The target is the PRC barrel domain of ribosome maturation factor RimM from Hyphomonas neptunium.

Target sequence: EDEFYFEDLIGMPVYTVGEEPEARVRAVQNFGSGDLLEIEIPGAPATIYVPLTRADVPVIDMAAHRIVIPELSLW

Starting antibody Fv, numbered sequentially along each chain: VH: EVQLLESGGRLVQPGGSLTLSCAASGFTLDDYGMSWLRQAPGKGLEWVSGINWYRGSTYYAASVKGRFTISRDNSKNTLYLQMNSLTADDTAVYYCAKKSVDETVQTGFEYWGQGTLVTVSS VL: DIQMTQSPSTLSASVGDRVNITCRASQSVIIFVAWYQQKPGKAPKFLMYKASDLHTGVPSRFSGSGSGTEFTLTISSLQPDDFATYYCQHTYKKTFTFGQGTKVEIK

In silico complex, binder last:
Amino acid sequence: EDEFYFEDLIGMPVYTVGEEPEARVRAVQNFGSGDLLEIEIPGAPATIYVPLTRADVPVIDMAAHRIVIPELSLW
Amino acid sequence: EVQLLESGGRLVQPGGSLTLSCAASGFTLDDYGMSWLRQAPGKGLEWVSGINWYRGSTYYAASVKGRFTISRDNSKNTLYLQMNSLTADDTAVYYCAKKSVDETVQTGFEYWGQGTLVTVSS
Amino acid sequence: DIQMTQSPSTLSASVGDRVNITCRASQSVIIFVAWYQQKPGKAPKFLMYKASDLHTGVPSRFSGSGSGTEFTLTISSLQPDDFATYYCQHTYKKTFTFGQGTKVEIK
Repeated sequence: EDEFYFEDLIGMPVYTVGEEPEARVRAVQNFGSGDLLEIEIPGAPATIYVPLTRADVPVIDMAAHRIVIPELSLW
Repeated sequence: EVQLLESGGRLVQPGGSLTLSCAASGFTLDDYGMSWLRQAPGKGLEWVSGINWYRGSTYYAASVKGRFTISRDNSKNTLYLQMNSLTADDTAVYYCAKKSVDETVQTGFEYWGQGTLVTVSS
Repeated sequence: DIQMTQSPSTLSASVGDRVNITCRASQSVIIFVAWYQQKPGKAPKFLMYKASDLHTGVPSRFSGSGSGTEFTLTISSLQPDDFATYYCQHTYKKTFTFGQGTKVEIK
């Protein structure tokens, strides 16, 4: 079992460089150009879409309950 | 009613410095993505610099990085652009613009100011 | 940085013509493209976002399409008010670059 279901990503905490989560996954979306994480950031006026790729989301650790998007400010 | 009012554009000599201001009303400035854009006479639009709601992160076009600084004063609801080491290539009308918001922040610039002219010439 | 390339640079057309303007991104911007109309001496006017969603008050003769790297703005029946310069912009992530513009002129 080296796969995860996309719906298991919903609600996962999102980290950048620190030990505290900075956002969470609201949904997984696809507009015809590949899968996206819809990211909810506290205090933001709306969500952002981040491509579900190793380049933009280098860490998805289901066991540690941790997703890393190191350059979250780019969006 | 959203309004953006730029000021501070004037004639400056090459190598000089200038600060532009953009007074915002009708919304809280730090809740939204804000940008400076410019248009040289007879040329197209160029995105210059932005500041966003996420930790007030700032970003710059390559043509101005290291020379320009975007900032805001939330108590005055005012956006600034500090421009240093100006050259003739910086001559343009400078616009302040507010990003719109829909279900996502990845939208366009709904509101623009009237622009302020910066001329860099001897 | 993501580069946006518009074509054509200039387009001559008559009232009633169907007009298409193309915008290509150097890498995928998914659907996050905005379109603007600009007339001389004025700030740009926001037309469209997310490739195909019309901004409030924009006439229905304007439409947009595309995803990934190629996007099209269409004016189904050109009106006198539509002679202007049109710009695309990606709104995906920083840096929010513009295309070079397409001037729509009276033939």

All structures and binding changes here are computed predictions, not laboratory measurements.

## Round 1

Do heavy-chain N52S, Y54R and Q106F with light-chain Y92R predict a tighter or a looser binder than the starting design, our reference? Far looser, so the reference stands.

Originally, heavy-chain N52 and Q106 hydrogen-bond to the target backbone at S73 and Y49, heavy-chain Y54 bonds to target E22, and light-chain Y92 rests on target P51. The variant has no reliable pose, so we cannot tell which replacement does the damage.

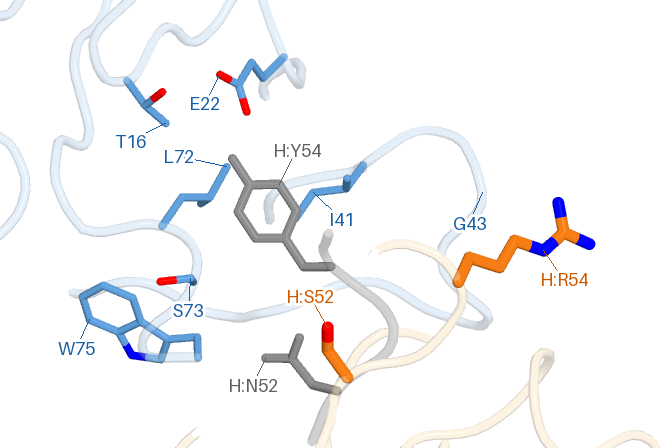
Heavy-chain Y54R and N52S overlaid on the earlier pose near target E22, I41 and S73, with old side chains gray, new ones orange and target residues blue. Throughout, dashed lines are the polar contacts of just the one model drawn; the text follows the consensus of the predictions, so the two can differ.

## Round 2

Is predicted binding impaired by light-chain K94I? No, it is preserved, and we keep the reference.

Isoleucine retains this CDR-L3 position's backbone hydrogen bond to target L74. It stops packing against L74, but heavy-chain Y59 takes up that contact, perhaps compensating.

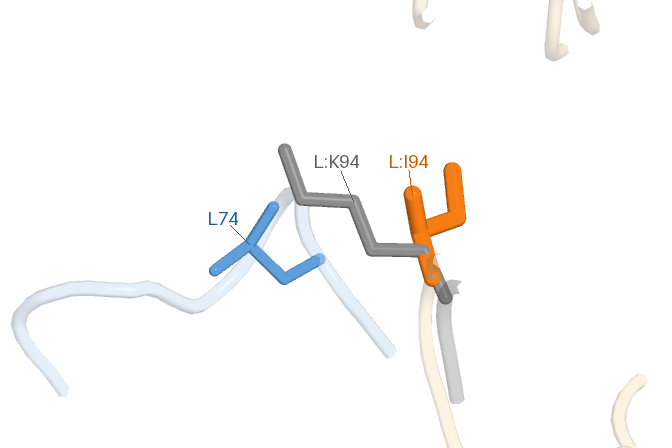
Light-chain K94I beside target L74.

## Round 3

What should heavy-chain Y54H with light-chain S28T, F32P and K93T do to target engagement? Probably weaken it, so none is kept.

In CDR-H2, histidine touches target S73 but loses tyrosine's bond to E22 and its packing against I41 and L72. Light-chain P32 meets target F31 instead of Y49, while both threonines keep their predecessors' contacts. Shrinking two aromatic side chains plausibly leaves hydrophobic surface uncovered.

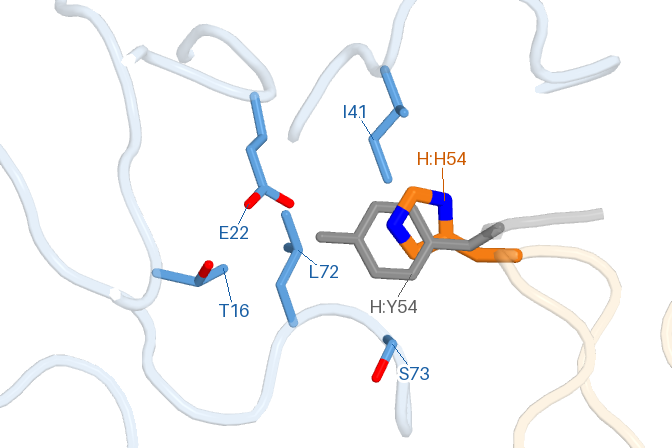
Heavy-chain Y54H near target E22, I41, L72 and S73.

## Round 4

Is the light-chain I30F variant modelled as tighter or looser? Tighter, and it becomes the reference.

In CDR-L1, isoleucine touches target F31 and L36. Phenylalanine gives up F31 but spans S33, G34, L36 and P51, and light-chain F32 now reaches L36 too. A broad, flat ring seems to suit this patch, where glycine leaves the loop backbone accessible.

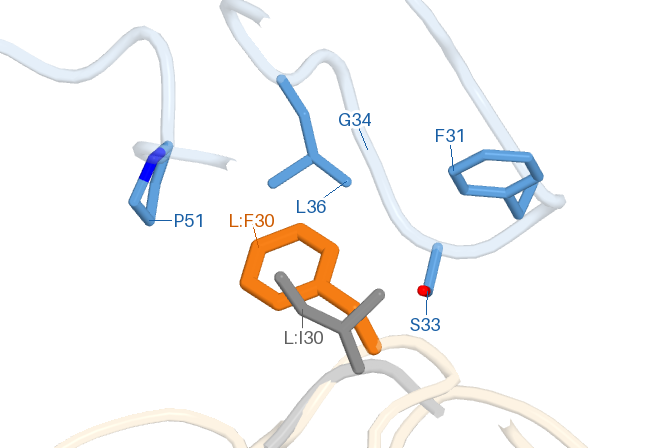
Light-chain I30F among target F31, S33, G34, L36 and P51.

## Round 5

Does heavy-chain D31G impair computed binding? No, it holds level, and the reference stays.

Aspartate and glycine alike only graze target P45 from CDR-H1, so there is apparently little to lose. A new contact between heavy-chain W53 and target I48 brings no evident benefit.

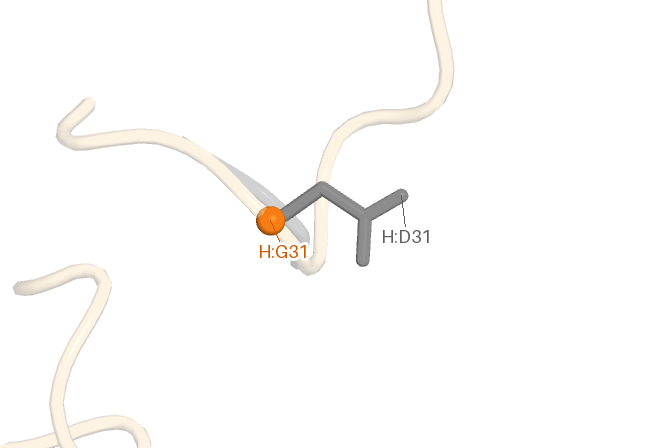
Heavy-chain D31G, with no target residue close enough to draw.

## Round 6

What do we predict for heavy-chain Y32N, W53D, Y54W and Y59F together? Probably stronger engagement, and all four enter the reference.

Heavy-chain W54 trades the bond to target E22 for packing against I41, I48 and L72, while heavy-chain F59 settles on target S73 and L74, where tyrosine only brushed S73. Heavy-chain D53 abandons tryptophan's contacts, and position 32 has no steady contact either way. Light-chain S67 and G68 also gain bonds to target S33. Better hydrophobic coverage may explain the gain, but no single mutation can claim it.

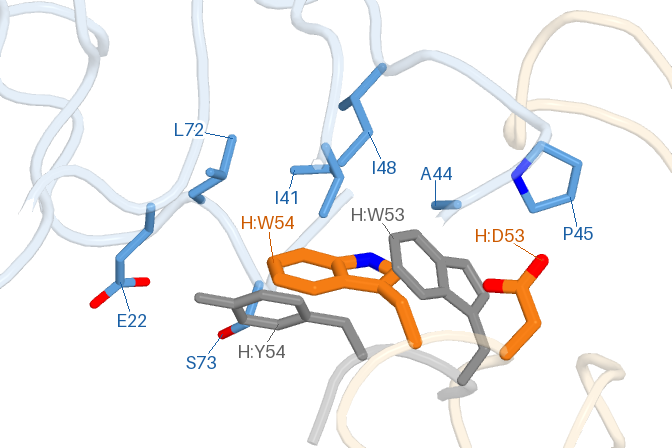
Heavy-chain Y54W and W53D near target I41, P45, I48 and L72.

## Round 7

Should light-chain S28N and Y92Q make a tighter or a looser binder? Tighter, by prediction, and the pair is carried forward.

Light-chain N28 hydrogen-bonds to the backbone of target S33, which serine hardly reached, although light-chain S67 loses its bond to that residue. Light-chain Q92 keeps tyrosine's contact with target W75 but releases P51, and light-chain K93 gains target L74. Asparagine's longer reach may help, though the two mutations are not separated.

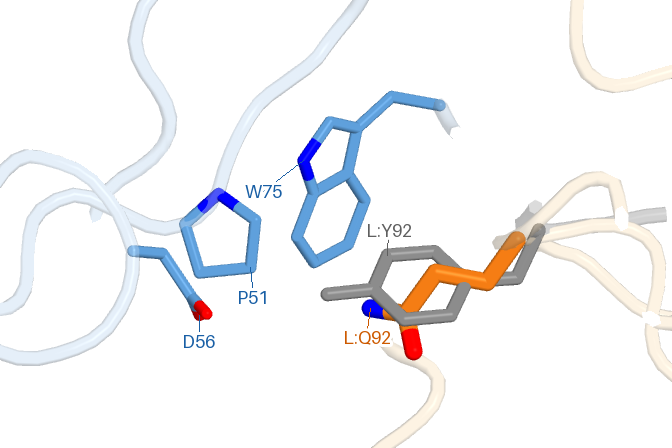
Light-chain Y92Q near target P51, D56 and W75.

## Round 8

Is modelled binding impaired by heavy-chain R55K, E103L and V105D with light-chain I31L? Yes, and we discard them.

Heavy-chain K55 preserves the salt bridge to target E22, and light-chain L31 still touches target F31. In CDR-H3, L103 escapes the like charge of target E38 but loses its hydrogen bonds to T47. Heavy-chain D105 keeps valine's contacts, yet puts a charge against hydrophobic target I48. Either CDR-H3 change could be costly.

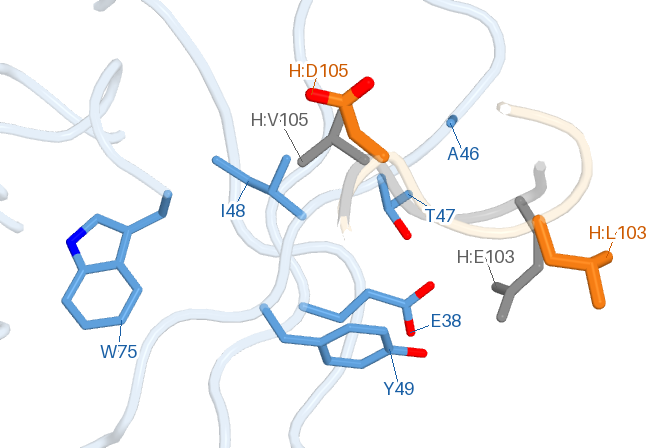
Heavy-chain V105D and E103L near target E38, T47 and I48.

## Round 9

How should engagement respond to heavy-chain F59R with light-chain I31V, F32I and K93Y? It is probably much weaker, so the reference holds.

Heavy-chain R59 scarcely reaches target L74, which phenylalanine covered. On the light chain, V31 keeps target F31, I32 keeps Y49 but loses L36, and Y93 exchanges L74 for P51. Light-chain K94 also loses its bonds to target L74 and W75. A loosened hold on the target's C-terminus is one plausible cause.

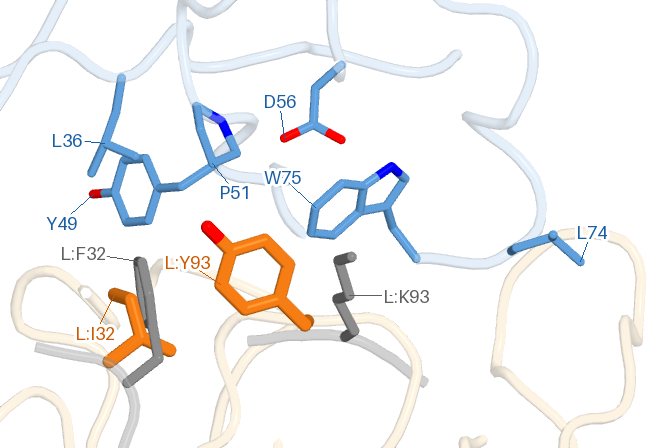
Light-chain K93Y and F32I near target L36, Y49, P51, L74 and W75.

## Round 10

With heavy-chain N52I, S57G and D102N and light-chain K94Y, is the predicted binder tighter or looser? Looser, and nothing is adopted.

Heavy-chain I52 has no polar side chain to bond with the backbone of target S73. Light-chain Y94 keeps the backbone bond to target L74 but loses the packing on L74 and W75, and the bond to W75, that lysine makes in this reference. Heavy-chain positions 57 and 102 hardly touch the target, making the other two likelier causes.

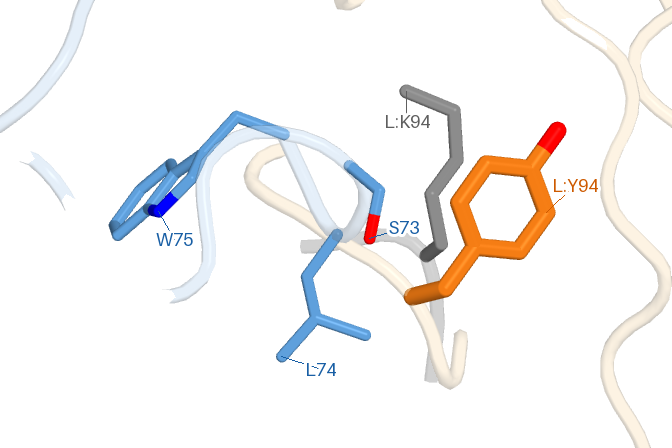
Light-chain K94Y beside target S73, L74 and W75.

## Round 11

Does heavy-chain F59G impair predicted binding? Yes, so phenylalanine stays.

Glycine cannot cover target L74, and the pose shifts: heavy-chain W54 leaves target L72 and S73, and heavy-chain N52 moves its bond from S73 to L74. We can infer that the ring helps seat CDR-H2 against this short helix.

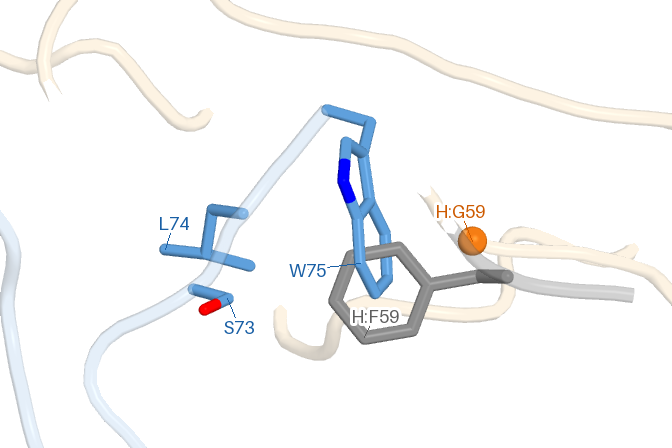
Heavy-chain F59G near target S73, L74 and W75.

## Round 12

What follows for engagement from heavy-chain S100L with light-chain F30Y, V33L and K94P? Probably no change, and the reference remains.

Light-chain Y30 reproduces phenylalanine's contacts, and neither leucine, like the residue it replaces, steadily touches the target. Light-chain P94, lacking a backbone NH, loses the bond to target L74; it also loses the bond to W75 but still packs there. New bonds from heavy-chain N52 to target W75 and heavy-chain S57 to target S73 may compensate.

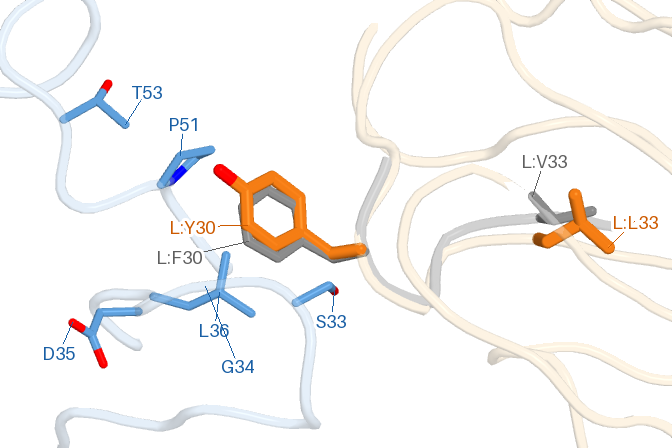
Light-chain F30Y and V33L near target S33, G34, L36 and P51.

## Round 13

Are heavy-chain N52V and light-chain F30L expected to tighten or loosen binding? To loosen it greatly, so both are dropped.

Valine forfeits the bond to target S73, and heavy-chain W54 slips off target L72 and S73. Leucine keeps target L36 and P51 but loses S33 and G34. With both sites disturbed, this round cannot divide the blame.

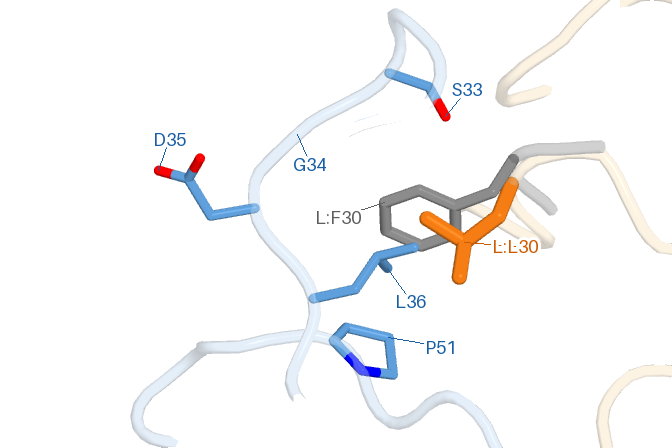
Light-chain F30L, from the double mutant, near target S33, G34, L36 and P51.

## Round 14

Is computed binding impaired by light-chain F30L alone? Yes, severely, and phenylalanine is retained.

Leucine touches target S33, L36 and P51 but misses G34, and light-chain F32 loses target L36. Isoleucine also missed G34, whereas phenylalanine and tyrosine reach it, suggesting that ring shape matters beyond hydrophobicity. Since this mutation suffices for a large predicted loss, round 13 says little about heavy-chain N52V.

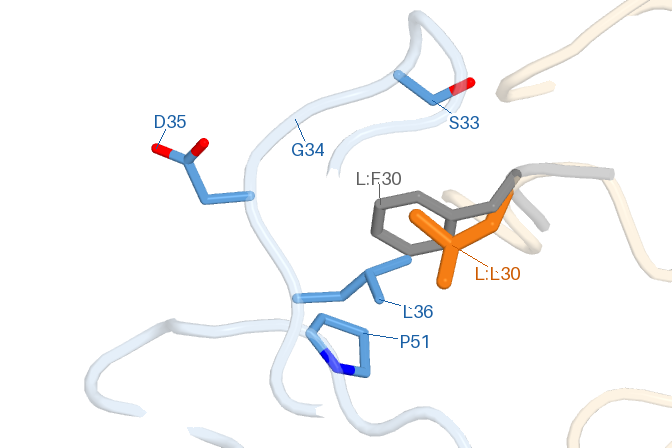
Light-chain F30L alone near target S33, G34, L36 and P51.

## Round 15

What should heavy-chain D102E do to engagement? Probably nothing, and the reference is unchanged.

Both acids merely skim target A46 from CDR-H3, so the extra length seems to find no partner. Heavy-chain Q106 gains a contact with target W75 without evident effect.

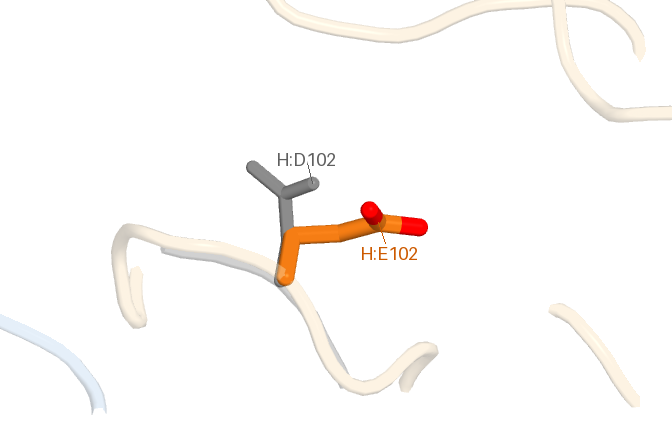
Heavy-chain D102E, with no target residue near enough to show.

## Round 16

Does light-chain K94T give a tighter or a looser modelled binder? Looser, so lysine stays.

Threonine keeps the backbone bond and packing at target L74 but loses both contacts with W75. Light-chain K93 leaves target L74 and forms a salt bridge with D56. Reaching W75 may be what counts: tyrosine lost it, proline kept some contact, and isoleucine was tried before lysine had that contact to lose.

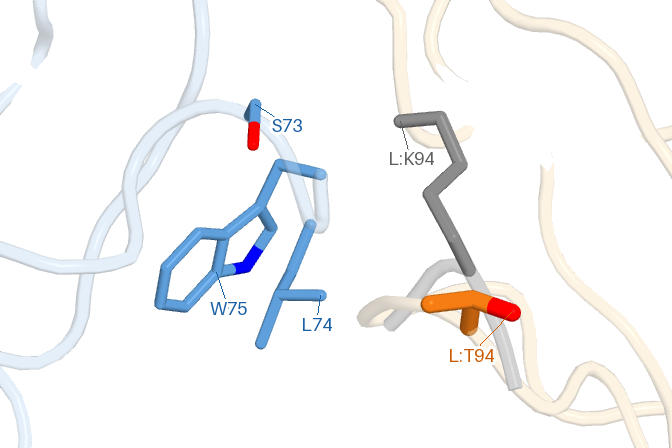
Light-chain K94T beside target S73, L74 and W75.

## What the target wants

The best design is the reference from round 7, predicted to bind far better than the start. It carries heavy-chain Y32N, W53D, Y54W and Y59F with light-chain S28N, I30F and Y92Q.

Its sequence: VH: EVQLLESGGRLVQPGGSLTLSCAASGFTLDDNGMSWLRQAPGKGLEWVSGINDWRGSTFYAASVKGRFTISRDNSKNTLYLQMNSLTADDTAVYYCAKKSVDETVQTGFEYWGQGTLVTVSS VL: DIQMTQSPSTLSASVGDRVNITCRASQNVFIFVAWYQQKPGKAPKFLMYKASDLHTGVPSRFSGSGSGTEFTLTISSLQPDDFATYYCQHTQKKTFTFGQGTKVEIK

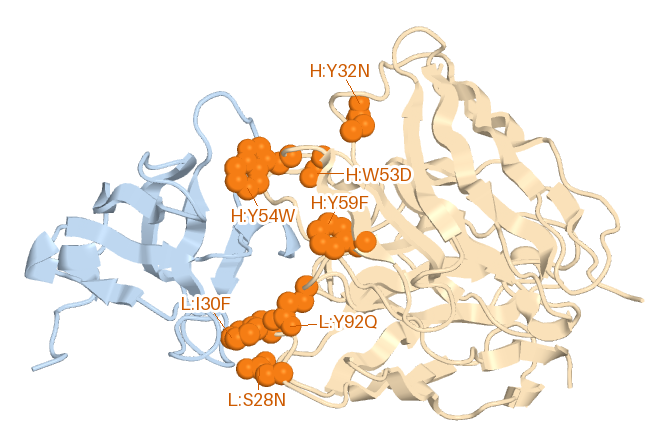
The final complex, with the target pale blue, the binder pale orange and side chains that differ from the start as orange spheres.

The predictions most clearly favor an aromatic ring at light-chain 30, across target S33, G34, L36 and P51, phenylalanine at heavy-chain 59 against target L74, and a residue at light-chain 94 that reaches target W75, as lysine does.

With less certainty, since the evidence comes from combined mutations, they favor large aromatics at heavy-chain 54, by target I41 and L72, and light-chain 32, by target L36 and Y49. The same goes for asparagines at heavy-chain 52 and light-chain 28, bonding to the target backbone at S73 and S33. The modelled interface also rests on heavy-chain 103 to 106 hydrogen-bonding along target T47 to Y49, and on a positive charge at heavy-chain 55 facing target E22.

The predictions argue against leucine or isoleucine at light-chain 30, glycine at heavy-chain 59 and threonine at light-chain 94, and more tentatively against a charge beside target I48. Changes at the fringe, such as heavy-chain 31 and 102, make little computed difference.